# A minibinder against the bacterial ribonuclease P protein component

Target sequence: MLPREKRLSKSKDIKNILKNGKRVSMNGMSLYVLEGRGRIGFITTRGFKNAVCRNRARRRVRGAFESEKISLDNYDLLFVIRPEVSNLDFSEIQETVRGLISDVKNR

Starting binder sequence: GPVSEERMRELVEDYFRRYEELRAEGMDSELAAAYVAFNILREGLPEEEQDEAKDALEARVDAEEA

A model of the two together, with the target as the first chain:
Amino acid sequence: MLPREKRLSKSKDIKNILKNGKRVSMNGMSLYVLEGRGRIGFITTRGFKNAVCRNRARRRVRGAFESEKISLDNYDLLFVIRPEVSNLDFSEIQETVRGLISDVKNR
Amino acid sequence: GPVSEERMRELVEDYFRRYEELRAEGMDSELAAAYVAFNILREGLPEEEQDEAKDALEARVDAEEA
Repeated sequence: MLPREKRLSKSKDIKNILKNGKRVSMNGMSLYVLEGRGRIGFITTRGFKNAVCRNRARRRVRGAFESEKISLDNYDLLFVIRPEVSNLDFSEIQETVRGLISDVKNR
Repeated sequence: GPVSEERMRELVEDYFRRYEELRAEGMDSELAAAYVAFNILREGLPEEEQDEAKDALEARVDAEEA
């Protein structure tokens, strides 16, 4: 449950992180990270079957991230979610999110 | 409610225009597509209509690219 100020959702901010952020990728997800103020966003790429599939993928990735209880107060995060994520079970999504966070921290 | 045919054609034209602008700026094709679809729908439609409109937009974009 992210308050409005903790959501990375304005078009200018999303464009900026896509252009200038550090990127790590795993299992149909990319994580973009840029210095910021602790906001997080989730977007999907083209190719999902429909809105139900797209929204489910976003909810599952968001839920997996929230389950990791990570605090990144000085960074903005953007997850880019591709249709192949629908082939993962929830524990695989959790492992992927954990791996993405670990990889971006080790850079 | 369902997006009218005229409204959908406007969204498709806006999509291609914005997509090409981002591509000219150097943005990767996959990211440009995701970013434009995300923004057009948020700017132009109530939140509750955005998901179904995105499905229709993607189908029309696919058809136009064929």

Every structure and binding effect described here was computed, and none was measured.

## Helix 2, from Glu30 to Phe38

Round 1 introduced Ala34→Leu into the starting binder, the first reference, and was predicted to be strongly deleterious. Ala34, on the binder's helix 2, had rested against Thr45 in a target loop. With leucine there, the complex could not be modelled reliably, which suggested that the space fitted a methyl group and little more.

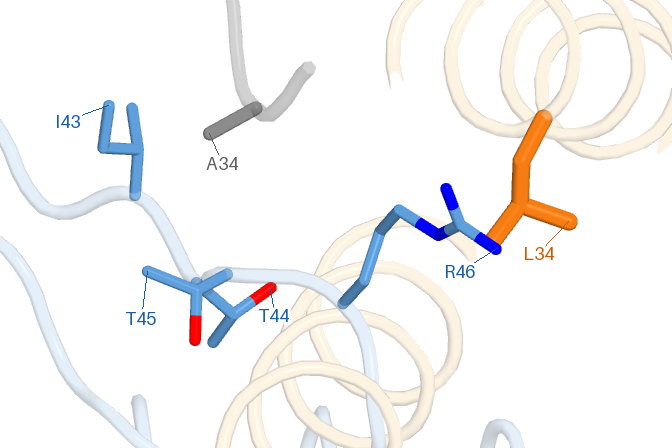
Ala34→Leu overlaid on the reference pose near target Ile43, Thr44, Thr45 and Arg46, with the old side chain gray, the new one orange and target residues blue. Dashes in these pictures mark polar contacts in a single prediction; the discussion ignores those that don't recur across predictions.

In round 2, Tyr35→Phe left computed binding about the same. The binder's tyrosine had lain against target Ser11, Ile14, Lys15 and Leu18 and hydrogen-bonded to the Ser11 backbone. Phenylalanine lacks the hydroxyl and lost that bond, but it kept the packing, so the ring appeared to do most of the work. The reference retained tyrosine.

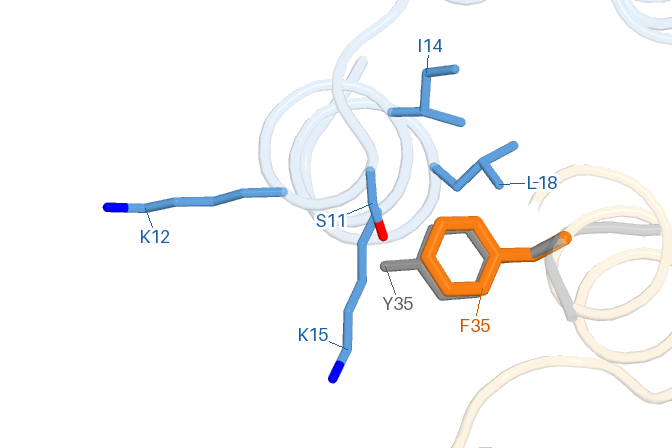
Tyr35→Phe beside target Ser11, Ile14, Lys15 and Leu18.

Computed binding fell sharply with Ala34→Asn in round 3. No dependable pose replaced the one in which the binder's alanine touched target Thr45. Since a polar side chain fared as poorly as a hydrophobic one, the added bulk was the likely common problem.

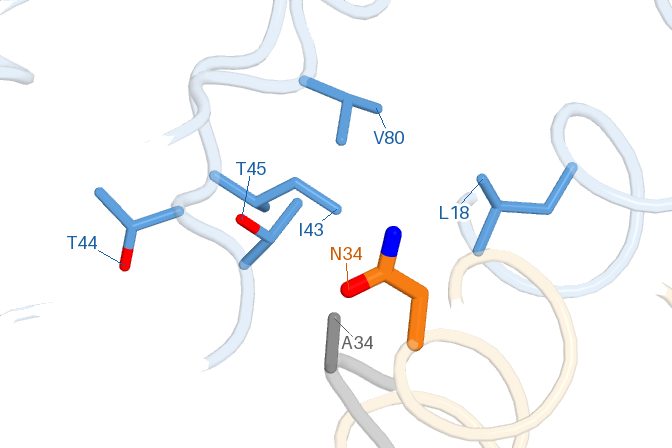
Ala34→Asn near target Ile43, Thr44 and Thr45.

Round 4 combined Leu31→Tyr + Phe38→Asp, and the modelled interface deteriorated severely. Binder Leu31 had contacted target Leu18 and Tyr32, while binder Phe38 had covered target Ile14 and Ile43. The variant had no credible docking arrangement. Tyrosine may have crowded the first site, and aspartate would pay to shed water beside two isoleucines, but the effects could not be separated.

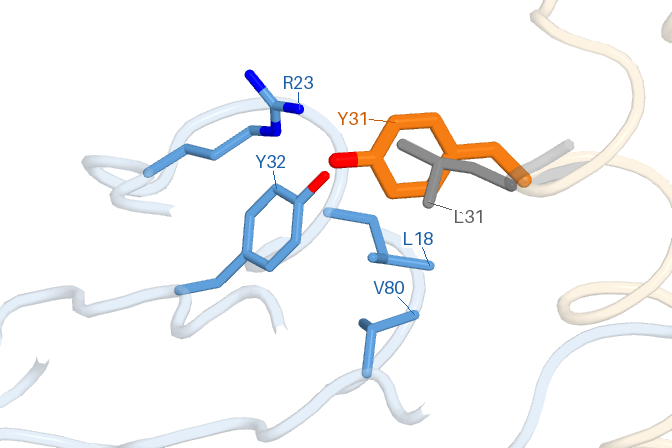
Leu31→Tyr overlaid on the reference pose near target Leu18 and Tyr32.

With Glu30→Val + Ala34→Glu in round 5, the modelled interaction became much weaker, and the binder's placement was uncertain. Its Glu30 had leaned on target Thr45 and Arg82, forming a salt bridge with the arginine that valine cannot make. Glutamate at binder position 34 again put a larger group beside Thr45, so either replacement could have been responsible.

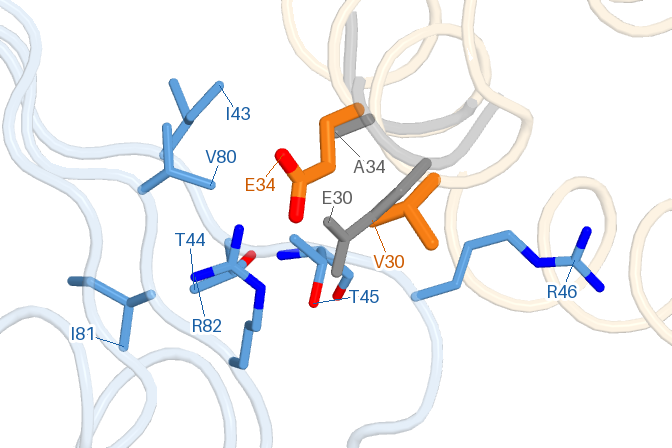
Glu30→Val + Ala34→Glu overlaid on the reference pose near target Thr45, Arg46 and Arg82.

Round 6 tested Leu31→Trp alone, which was predicted to be highly deleterious. No well-defined complex emerged. Tryptophan offers ample hydrophobic surface, but that helps only if it fits, and its rigid indole was probably too large for the space by target Leu18 and Tyr32. The starting design remained the reference.

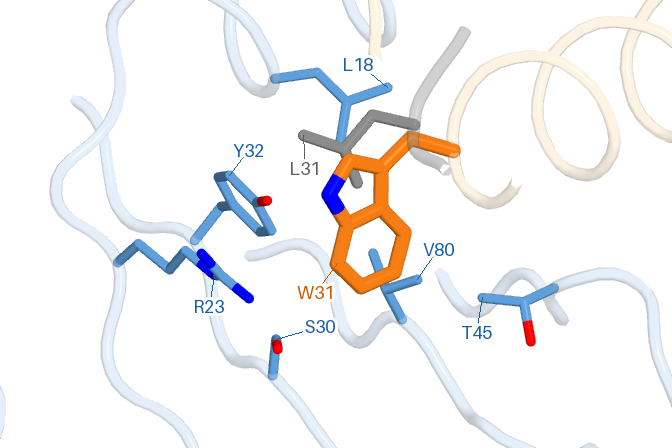
Leu31→Trp near target Leu18, Arg23 and Tyr32.

## Polar contacts at the target's Ser11, Arg54 and Arg82

The modelled interface improved in round 7 with Asn39→Ser + Glu64→Leu, and this variant became the reference. On helix 2, binder Asn39 had simply touched target Ser11, whereas the shorter serine hydrogen-bonded to it. Position 64, on helix 3, had no persistent target contact before or after. The new bond was a plausible cause, though neither replacement was tested alone.

Other contacts shifted too. Binder Phe38 reached target Ser9, and binder Lys54 came close to the similarly charged target Arg58. Binder Ala33 left target Arg46, while binder Arg42 and Asp51 lost backbone hydrogen bonds with target Ser9 and Arg54, respectively.

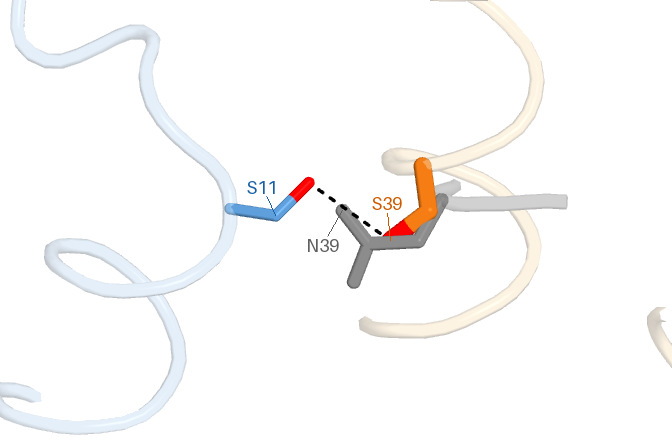
Asn39→Ser beside target Ser11.

Round 8 brought Glu30→Arg + Phe38→Leu, and computed binding dropped steeply, with no trustworthy pose. The first replacement put a positive charge where the binder had paired with target Arg82. The second removed the flat ring that had lain against target Ser9, Ile14 and Ile43. Repulsion, poorer packing or both could have explained the result.

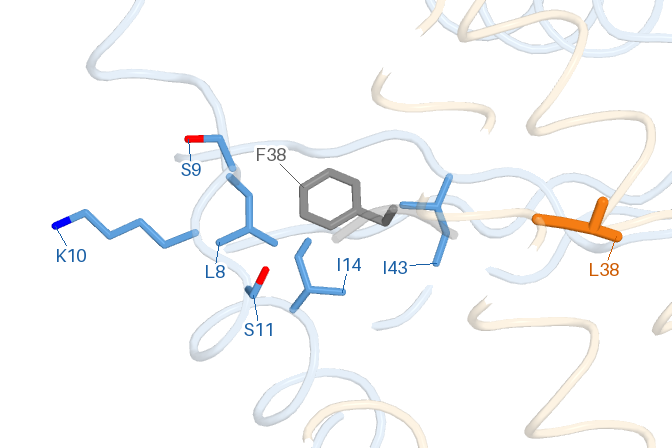
Phe38→Leu overlaid on the reference pose near target Ser9, Ile14 and Ile43.

Lys54→Glu, in round 9, made the modelled interaction far weaker. The binder's lysine, on helix 3, had packed against target Arg54 and sat near target Arg58, so charge alone would have argued for glutamate. Yet the variant could not be docked convincingly, and the contacts did not explain why. Nearby like charges were evidently an unreliable guide to what could be replaced.

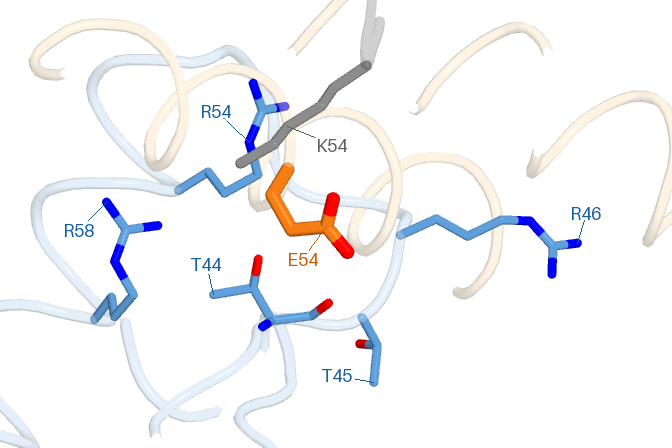
Lys54→Glu overlaid on the reference pose near target Thr44, Arg54 and Arg58.

In round 10, Glu30→Tyr + Asp55→Tyr was predicted to be very deleterious and left the binding mode unresolved. Binder Glu30 had formed a salt bridge with target Arg82, and binder Asp55 with target Arg54. Aromatic rings can stack on arginine, but here they apparently did not make up for the lost charges or were too bulky. The round 7 design stayed as the reference.

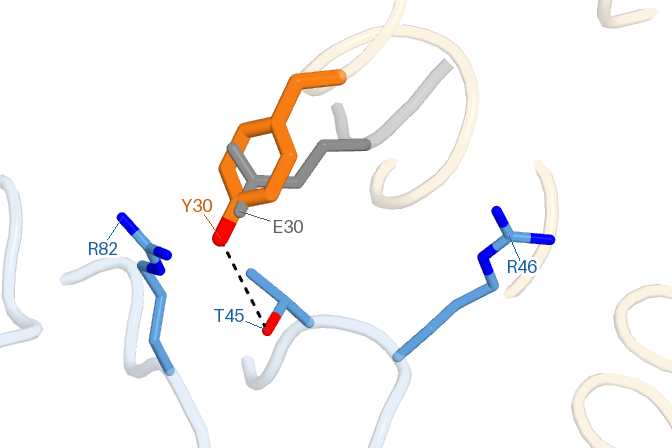
Glu30→Tyr near target Thr45, Arg46 and Arg82.

## The helix 2 face and its flanking contacts

Round 11 introduced Leu31→Val, and computed binding rose greatly, making this the new reference. The binder's leucine had by then been touching only target Tyr32, while valine packed against target Leu18 instead. Binder Ala33 regained target Arg46, binder Arg42 recovered its hydrogen bond to the target's Ser9 backbone, and binder Glu43 formed one with target Ser11.

The gain came despite lost salt bridges from binder Glu25 to target Lys15 and from binder Asp51 to target Arg54, and despite binder Phe38 leaving target Ser9. A smaller side chain may have let helix 2 settle more comfortably, a reading consistent with the poor results for the variants carrying tyrosine and tryptophan here.

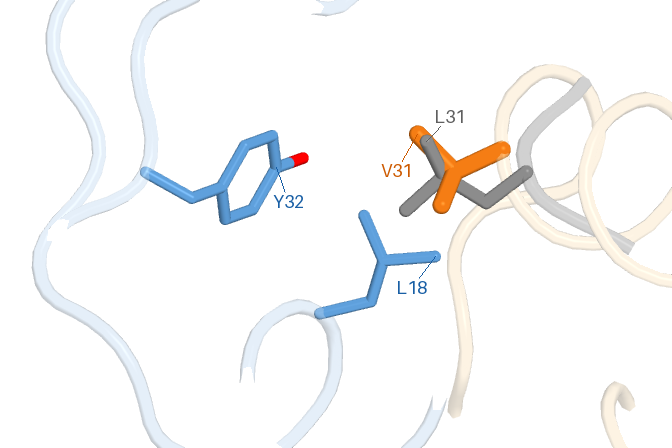
Leu31→Val beside target Leu18 and Tyr32.

The modelled interface deteriorated greatly in round 12 with Glu30→Pro + Glu58→Gln, and no reliable complex was obtained. Proline removed the binder's charged partner for target Arg82 and may have strained helix 2. Glutamine neutralized a helix 3 side chain that had rested on target Arg46. Every variant lacking binder Glu30 had fared badly, but each carried another replacement, so its importance remained an inference.

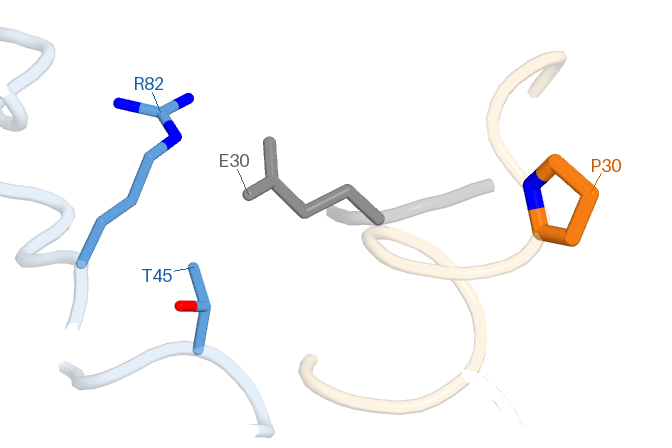
Glu30→Pro overlaid on the reference pose near target Thr45 and Arg82.

Round 13, Asp51→Glu + Asp62→Ser, was predicted to be neutral and was not carried forward. At binder position 51, the longer glutamate formed salt bridges with target Arg54 and Arg58 and kept the backbone hydrogen bond with Arg54, but gave up contact with target Ala51 and Asn55. At position 62, serine exchanged a salt bridge to target Arg46 for a hydrogen bond. Binder Lys54 also gained a hydrogen bond to target Thr44. These changes may have cancelled, or each may have mattered little.

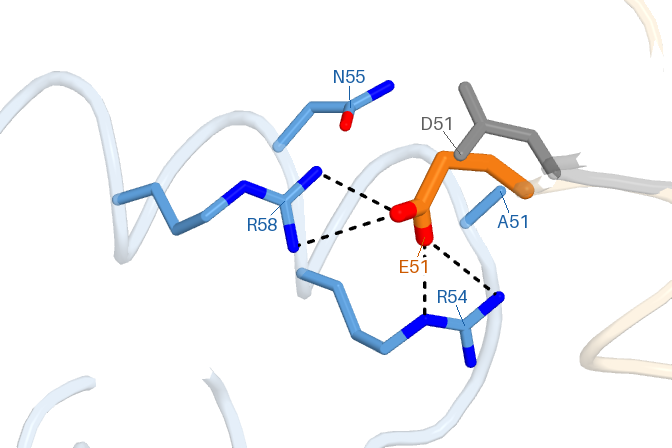
Asp51→Glu near target Ala51, Arg54, Asn55 and Arg58.

Computed binding went far down with Tyr35→Arg in round 14, and the binder had no convincing placement. Its tyrosine ring had covered target Ser11, Ile14, Lys15 and Leu18. Arginine would bring a flexible, positively charged group to a largely hydrophobic surface bordered by lysine. Together with the tolerance of phenylalanine, this pointed to a preference for an uncharged ring.

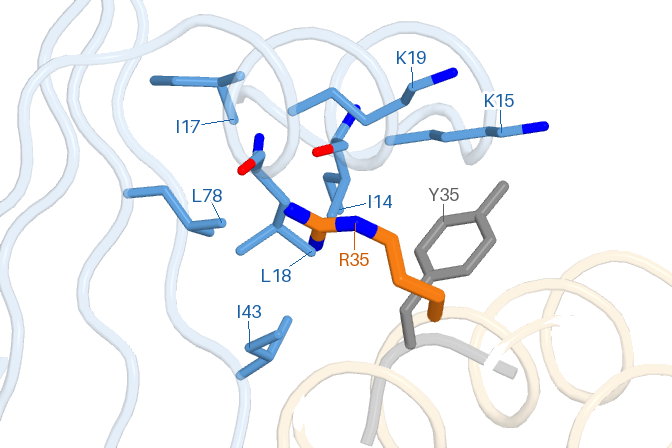
Tyr35→Arg overlaid on the reference pose near target Ile14, Lys15 and Leu18.

Round 15 paired Met27→Gly + Glu43→Thr, and the modelled interaction grew much weaker. Met27, in the binder loop before helix 2, had packed against target Lys19, and binder Glu43 had hydrogen-bonded to target Ser11. Neither shorter residue held a lasting contact. Binder Glu25 also lost its salt bridge to target Lys19, and binder Tyr35 and Arg42 lost their hydrogen bonds to the target backbone.

New contacts from binder Phe38, Asp51 and Glu58 to target Ser9, Arg54 and Gly47, respectively, did not compensate. The binder seemed to have loosened at both ends of helix 2, though neither replacement could be singled out. The round 11 reference stood.

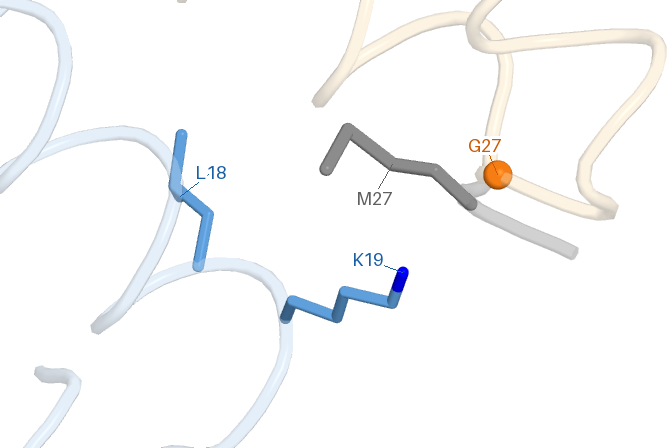
Met27→Gly near target Leu18 and Lys19.

In round 16, Phe38→Tyr + Ala56→Glu was predicted to be beneficial and became the reference. The binder's tyrosine preserved the packing on target Ile14 and Ile43, added contact with target Ser9, and hydrogen-bonded to that residue's backbone. Binder Lys54 gained a hydrogen bond to target Thr44. Position 56, on helix 3, had no sustained target contact either way. The hydroxyl offered the more direct explanation, but the added negative charge might also have helped against this basic target.

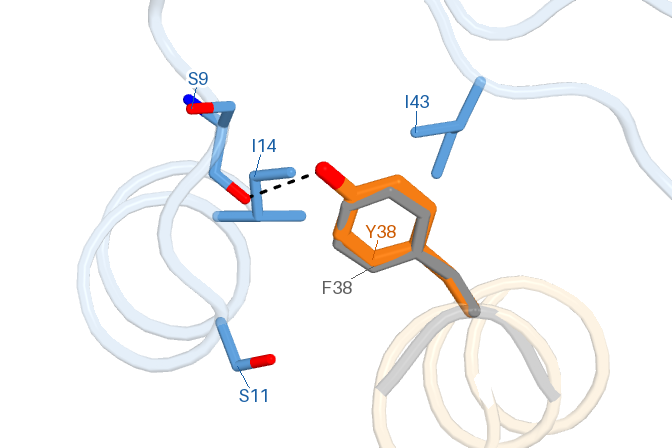
Phe38→Tyr beside target Ser9, Ser11, Ile14 and Ile43.

## The whole interface

The round 16 design was the best overall, carrying Leu31→Val + Phe38→Tyr + Asn39→Ser + Ala56→Glu + Glu64→Leu. Its interface was modelled with confidence, and its predicted binding was far stronger than that of the starting binder.

Final binder sequence: GPVSEERMRELVEDYFRRYEELRAEGMDSEVAAAYVAYSILREGLPEEEQDEAKDELEARVDALEA

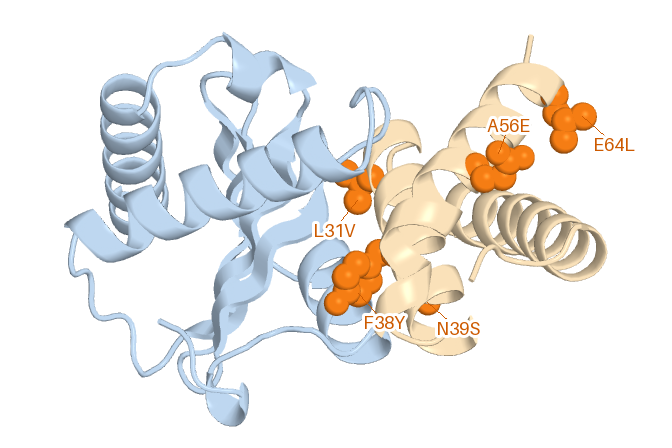
The final complex, with the target pale blue, the binder pale orange and side chains that differ from the start shown as orange spheres.

The predictions favored a closely fitting helix 2 with small side chains at binder positions 31 and 34: valine against target Leu18 and alanine against target Thr45. They favored aromatic rings at positions 35 and 38, covering target Ile14, Leu18 and Ile43. Tyrosine and phenylalanine served about equally at 35, while the best design had tyrosine at 38, within reach of the target's Ser9 backbone.

Around this core, the preferred models placed hydrogen-bonding groups at binder positions 39, 42 and 43, facing target Ser9 and Ser11, and kept binder Met27 against target Lys19. Acidic binder residues met the target's positive charges: Glu25 at Lys19, Glu30 at Arg82, Asp55 at Arg54, and Glu58, Asp62 and Glu65 around Arg46. Their individual contributions were not isolated.

The predictions argued against enlarging binder positions 31 or 34, placing arginine at 35 or reversing the charge of binder Lys54. With less certainty, because the replacements came in pairs, they also disfavored losing the ring at 38, removing the acid at 30, or shortening the side chains at 27 and 43.